# A nanobody against an ABC transporter substrate-binding protein

Our starting design is a nanobody of 112 residues, modelled against an ABC transporter substrate-binding protein from Gammaproteobacteria, possibly just one domain of it.

The target: SDLLLMTTLIDPRHMLVLGPNCLFQEVLDEYGIVNAWQGETNFWGSTAVSIDRLAMYKEADVICFDHGNSTDMNALMATPLWQAMPFVRAGRFHR

The starting nanobody: EVQLVESGGGLVQAGGSLRLSCVASGIFSSIPNMAWYRQPPGNERDWVATIIGEELFYADSVKGRFTVSRDNAKNTLYLQMNSLEPEDTATYYCWDYLRFIWGQGTLVTVSS

We number each chain sequentially, without an antibody scheme. The structures and the effect of every sequence change are computed, not measured.

The nanobody sits on the target with all three CDR loops and some framework. CDR1 lies against the target's Trp44, CDR2 covers its Ile10, and CDR3 spreads over its Leu16, Leu23 and Phe24. Framework residues meet the target's Asp11 and His67. Each trial mutates the best design so far, the incumbent, and mutations always refer to the nanobody.

## Around the target's Ile10, Leu16 and His67

We begin with Ile52Met and Trp95Asp. Ile52, in CDR2, rests on the target's Ile10 and Leu16, and Trp95, in CDR3, on its His67. In this mutant, predicted binding is greatly diminished. No reliable pose emerges. Trading a large ring for a small charged group is the harsher change, but we cannot separate the two.

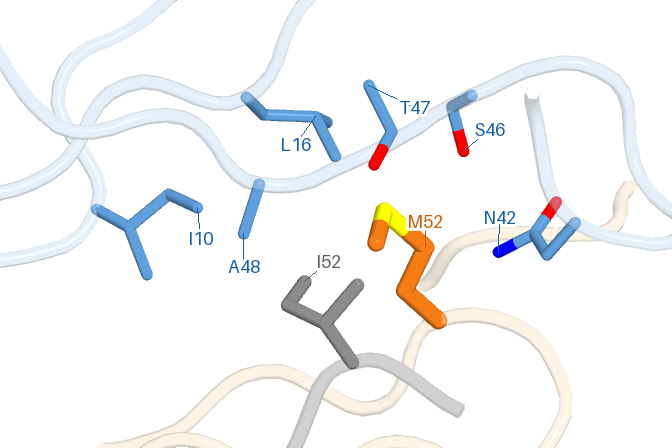
Ile52Met near the target's Ile10 and Leu16, with the old side chain gray, the new one orange and target residues blue. Throughout, dashed lines are the polar contacts of just the one model drawn; the discussion ignores those that don't recur across predictions.

The next trial takes the same positions and contacts, with Ile52Glu and Trp95Phe. The computed verdict is strongly detrimental. Again the placement is uncertain. Glutamate may put a charge against hydrophobic side chains, and phenylalanine may be too small to replace tryptophan.

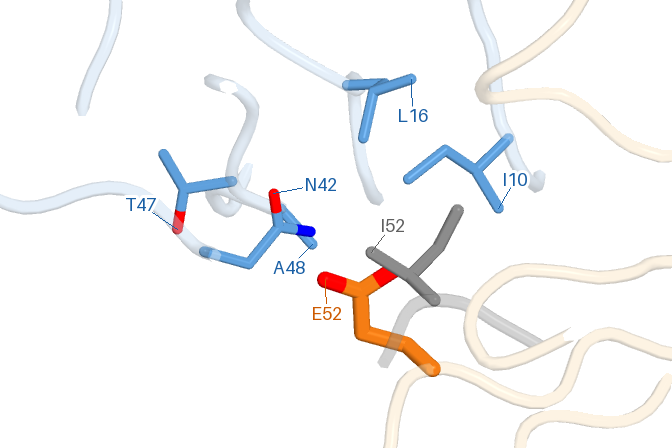
Ile52Glu beside the target's Ile10, Leu16 and Ala48.

Now take Asn33Arg and Tyr97Met. Asn33, in CDR1, hydrogen-bonds to the target's Ser46, while Tyr97, in CDR3, lies against its Thr8 and Leu16. Introducing the pair sharply lowers predicted affinity. We have no dependable structure, but arginine could crowd a short polar contact, and methionine gives up a flat ring.

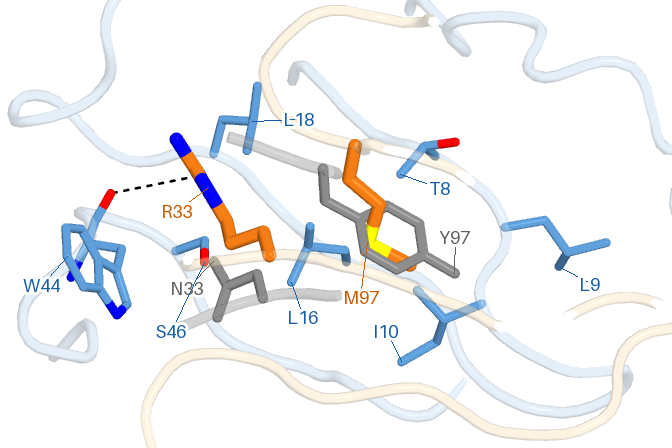
Asn33Arg and Tyr97Met with the target's Thr8, Leu16 and Ser46.

Then come Thr50Leu and Leu98Tyr. Thr50, in CDR2, touches the target's Ile10, and Leu98, in CDR3, its Leu23 and Trp44. The outcome is a much less stable modelled complex. No pose can be trusted here either. Both replacements are larger, so crowding is plausible.

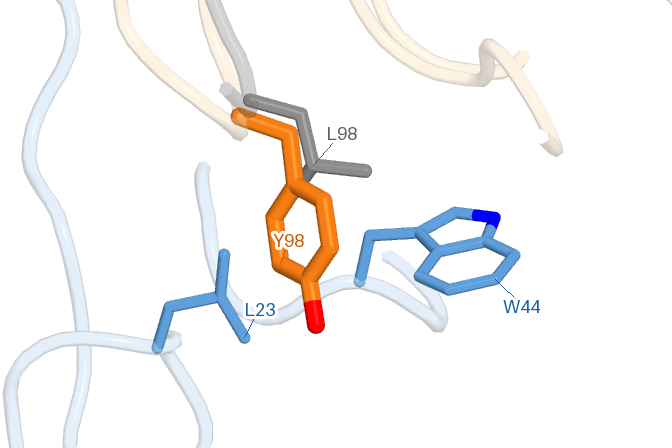
Leu98Tyr next to the target's Leu23 and Trp44.

## Around the target's Asn42, Trp44 and Ala48

We move along CDR2 to Gly53Asp and Glu55Arg. Gly53 makes no lasting contact, and Glu55 only grazes the target's Ala48. So here's the deal: this variant is predicted to bind better, and it becomes the incumbent. Asp53 settles against the target's Asn42, and Arg55 hydrogen-bonds to the backbone of its Ala48. Arginine can donate to a backbone carbonyl, as glutamate normally cannot, though either new contact could explain the gain.

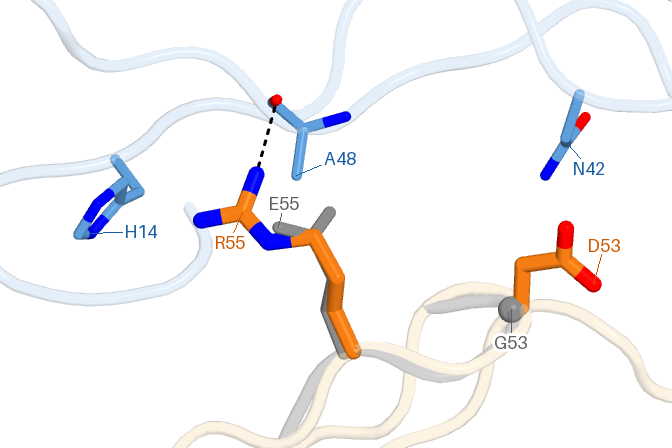
Gly53Asp and Glu55Arg facing the target's Asn42 and Ala48.

Next are Asn33Asp and Leu98Val. Asn33 now hydrogen-bonds to the target's Asn42 and Ser46, and Leu98 still meets its Leu23 and Trp44. Predicted binding is enhanced, and we carry both forward. Asp33 keeps only the Asn42 bond, Val98 keeps both neighbors, and the nanobody's Ile52 loses touch with the target's Ala48. Valine seems large enough, but these contacts do not explain an improvement.

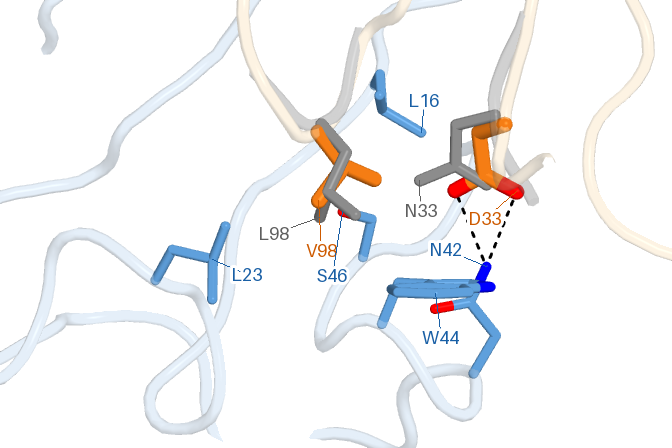
Asn33Asp and Leu98Val among the target's Leu23, Asn42, Trp44 and Ser46.

In CDR1 we try Ser30Thr and Pro32Tyr, where both original residues lean on the target's Trp44. The computed verdict is heavily detrimental. Thr30 only brushes Trp44, although Tyr32 keeps that contact and adds the target's Asn42. Perhaps proline's rigidity shapes the loop, and an extra contact cannot make up for it.

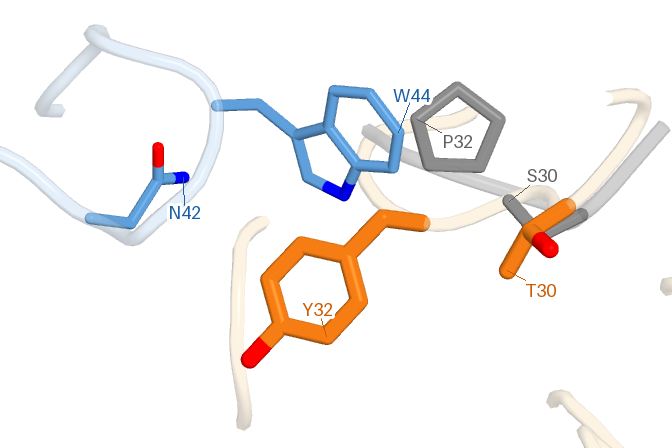
Ser30Thr and Pro32Tyr beside the target's Asn42 and Trp44.

Consider Asp53Asn and Arg99Val. In this incumbent, Asp53 lies against the target's Asn42 and hydrogen-bonds to it, while Arg99, in CDR3, skims its Trp44. Introducing these lowers predicted affinity. Asn53 stays against Asn42 without the bond, and Val99 makes only faint contact with the target's Leu23. The lost bond may matter, although both mutations also remove a charge.

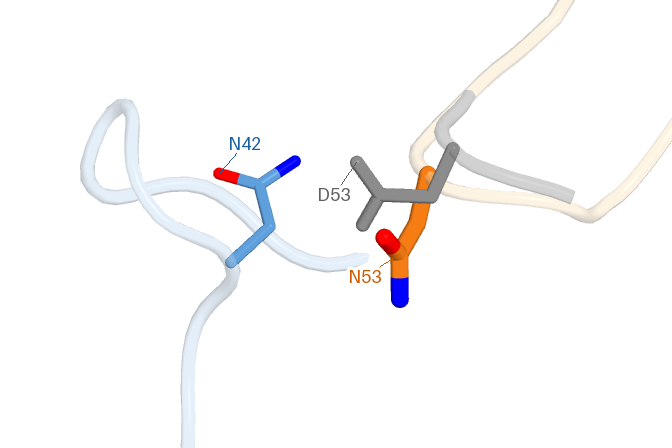
Asp53Asn against the target's Asn42.

## CDR3 and the flanking loops

Here we have Tyr97Gly and Val98Gly. Tyr97 covers the target's Thr8 and Leu16, and Val98 its Leu23 and Trp44. The outcome is a severely destabilized predicted complex. The glycines hardly reach the target. Some contacts appear elsewhere, but the hydrogen bonds from the nanobody's Tyr37 to the target's His67 and from Asp53 to the target's Asn42 disappear. Removing both side chains probably uncovers hydrophobic surface and loosens the loop.

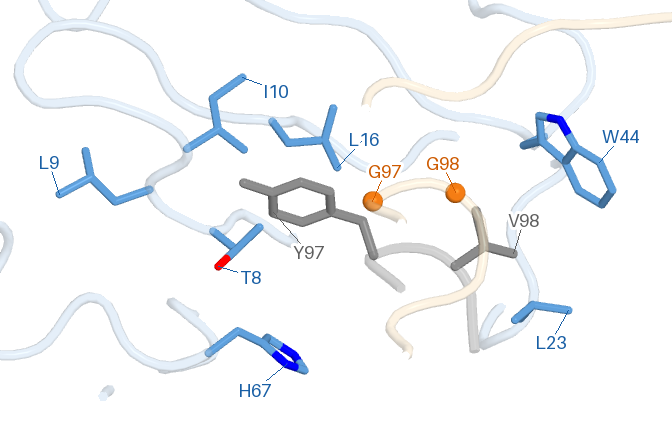
Tyr97Gly and Val98Gly over the target's Thr8, Leu16, Leu23 and Trp44.

What about Tyr97Trp with Phe100Tyr? Tyr97 has the same partners, and Phe100 nestles among the target's Leu18, Phe24 and Phe65. This variant is predicted to bind far worse. Trp97 adds the target's Ile10 and His67, but the nanobody's Thr50 loses Ile10, and Tyr100 loses Leu18. The bigger ring may displace a neighbor, and the added hydroxyl may suit a nonpolar patch poorly.

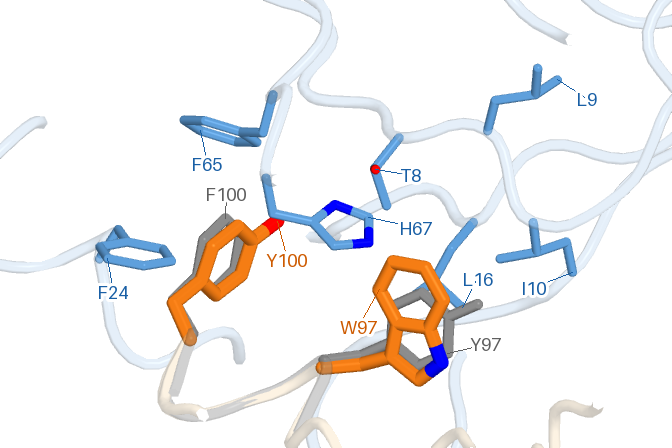
Tyr97Trp and Phe100Tyr with the target's Ile10, Leu16, Phe24 and Phe65.

We turn to Pro32Met and Ile52Tyr. Pro32 touches the target's Trp44, and Ile52 its Ile10 and Leu16. Modelled binding is much diminished. Met32 still meets Trp44, but Tyr52 exchanges both partners for the target's Ala48, and Arg55 loses its backbone bond there. A rigid aromatic may not fit at 52, though proline has again been removed too.

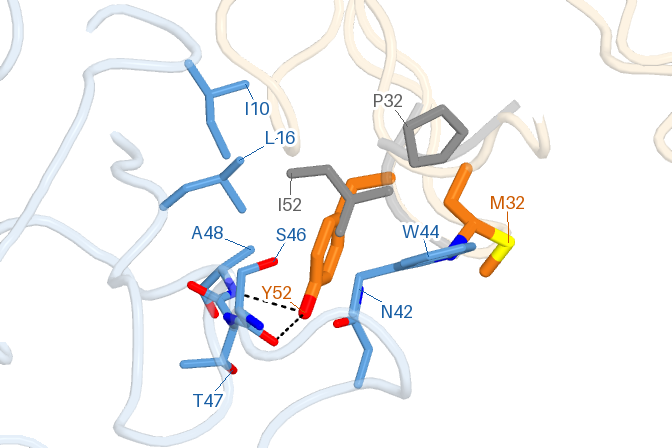
Pro32Met and Ile52Tyr near the target's Ile10, Leu16, Trp44 and Ala48.

Now we pair Tyr97Val with Phe100Tyr, starting from Tyr97 on the target's Thr8 and Leu16, and Phe100 on its Leu18, Phe24 and Phe65. The computed verdict is strongly detrimental. Val97 retains only Leu16, Tyr100 swaps Leu18 for the target's His67, and the nanobody's Tyr37 loses its bond to that histidine. Tyr100 has now left Leu18 twice, which makes it suspect, but position 97 changed both times.

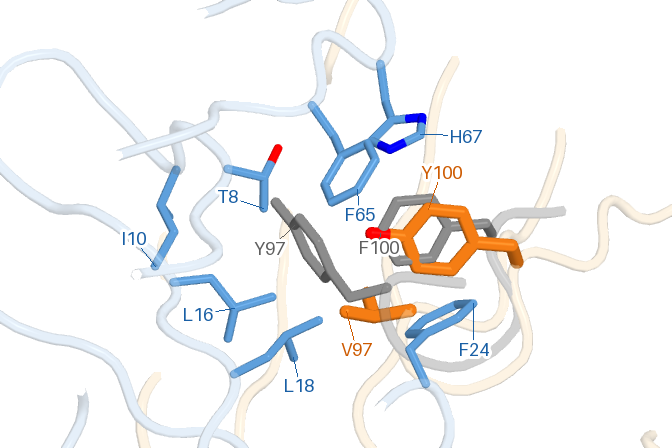
Tyr97Val and Phe100Tyr among the target's Thr8, Leu16, Leu18, Phe24 and Phe65.

Next come Asp33Gly and Phe100Gln. Asp33 hydrogen-bonds to the target's Asn42, and Phe100 occupies the same nonpolar patch. Introducing them greatly lowers expected affinity. Gly33 has no stable partner, and Gln100 scarcely reaches the target's Phe24 and Phe65. A new hydrogen bond from the nanobody's Ser30 to the target's Trp44 does not compensate. A polar amide is probably a poor substitute for the ring.

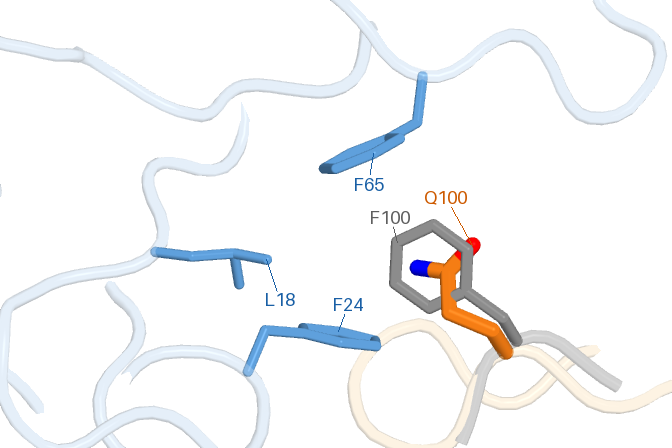
Phe100Gln facing the target's Leu18, Phe24 and Phe65.

## Across the target's Ile10, His14 and Leu16

This trial combines Asp33Asn and Ile52Met. Asp33 holds the target's Asn42, and Ile52 rests on its Ile10 and Leu16. The outcome is a more stable predicted complex, our new incumbent. The pose shifts: Met52 spans the target's Ile10, His14 and Ala48, while Asn33 has no persistent contact. The nanobody's Tyr37 leaves the target's His67 to hydrogen-bond with the backbone of Ile10. Phe28 replaces Pro32 on the target's Trp44, and Trp47 gains the target's Pro12.

Methionine's flexibility may allow this seating, though we cannot credit it alone. Its success here does point toward Trp95Asp as the problem in the opening trial.

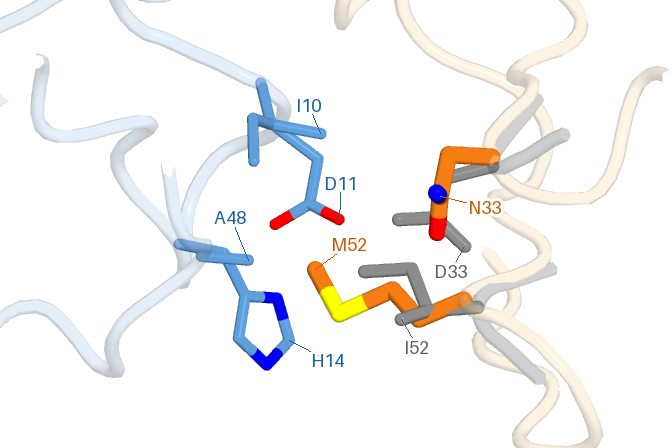
Asp33Asn and Ile52Met near the target's Ile10, His14 and Ala48, with the old binder laid onto the new pose.

From this pose we try Asp53Gly and Phe57Tyr. Asp53 now has no regular partner, and Phe57, also in CDR2, lies against the target's His14. This variant is predicted to bind far worse. Gly53 makes no steady contact either, and Tyr57 keeps His14, so the contacts leave the drop unexplained.

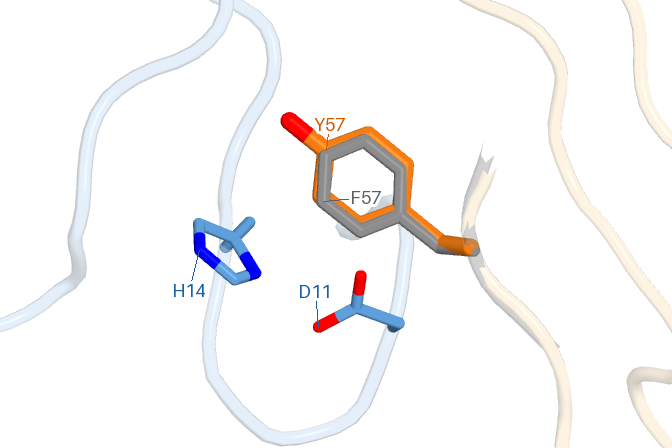
Phe57Tyr beside the target's Asp11 and His14, with the old binder laid onto the new pose.

Now take Tyr97Asn and Phe100Pro. In the shifted pose, Tyr97 meets the target's Ile10 and Leu16, and Phe100 its Thr8, Leu16 and His67. Predicted binding is drastically diminished. No credible pose remains, probably because two aromatic rings are gone and proline constrains the loop.

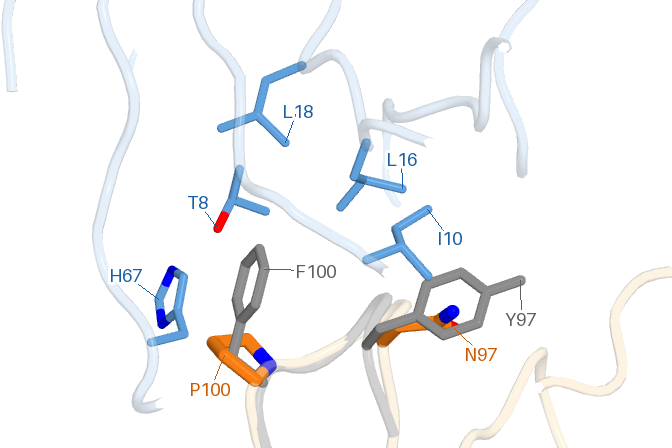
Tyr97Asn and Phe100Pro near the target's Thr8, Ile10, Leu16 and His67, with the variant laid onto the earlier design's pose.

## What this target wants

The best design overall is the incumbent from the Asp33Asn and Ile52Met trial. It differs from the start by Ile52Met, Gly53Asp, Glu55Arg and Leu98Val, and is predicted to bind far better, with a confidently modelled interface.

Its sequence: EVQLVESGGGLVQAGGSLRLSCVASGIFSSIPNMAWYRQPPGNERDWVATIMDERLFYADSVKGRFTVSRDNAKNTLYLQMNSLEPEDTATYYCWDYVRFIWGQGTLVTVSS

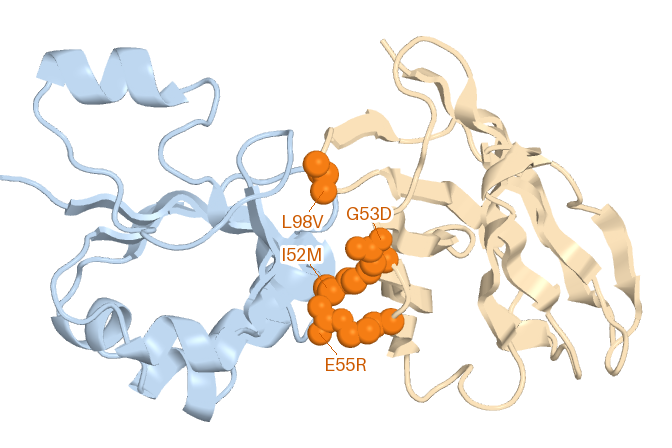
The final complex, target pale blue and nanobody pale orange, with side chains that differ from the start as orange spheres.

The predictions favor aromatic cover over the target's Ile10, Leu16 and His67, supplied by the nanobody's Trp95, Tyr97 and Phe100. Every variant altering one of these fared far worse, though always alongside another mutation. They also favor a flexible hydrophobic residue at 52, with Phe57 joining it on the target's His14, and a compact aliphatic at 98, joining Phe28 and Arg99 on the target's Trp44.

Polar contacts complete the modelled interface. The nanobody's Tyr37 hydrogen-bonds to the target's Asn69 and Ile10 backbone, Thr50 to its Asp11, the Trp47 backbone to its Asp72, and Trp102 to its His67 backbone. Asp53 with Arg55, asparagine or aspartate at 33, and proline at 32 are favored too, although the final contacts do not show why.

The predictions argue against charge or a large ring at 52, extra bulk at 33, 50 or 98, and stripping CDR3 of its hydrophobic side chains. Even an added hydroxyl at 57 or 100 deserves caution.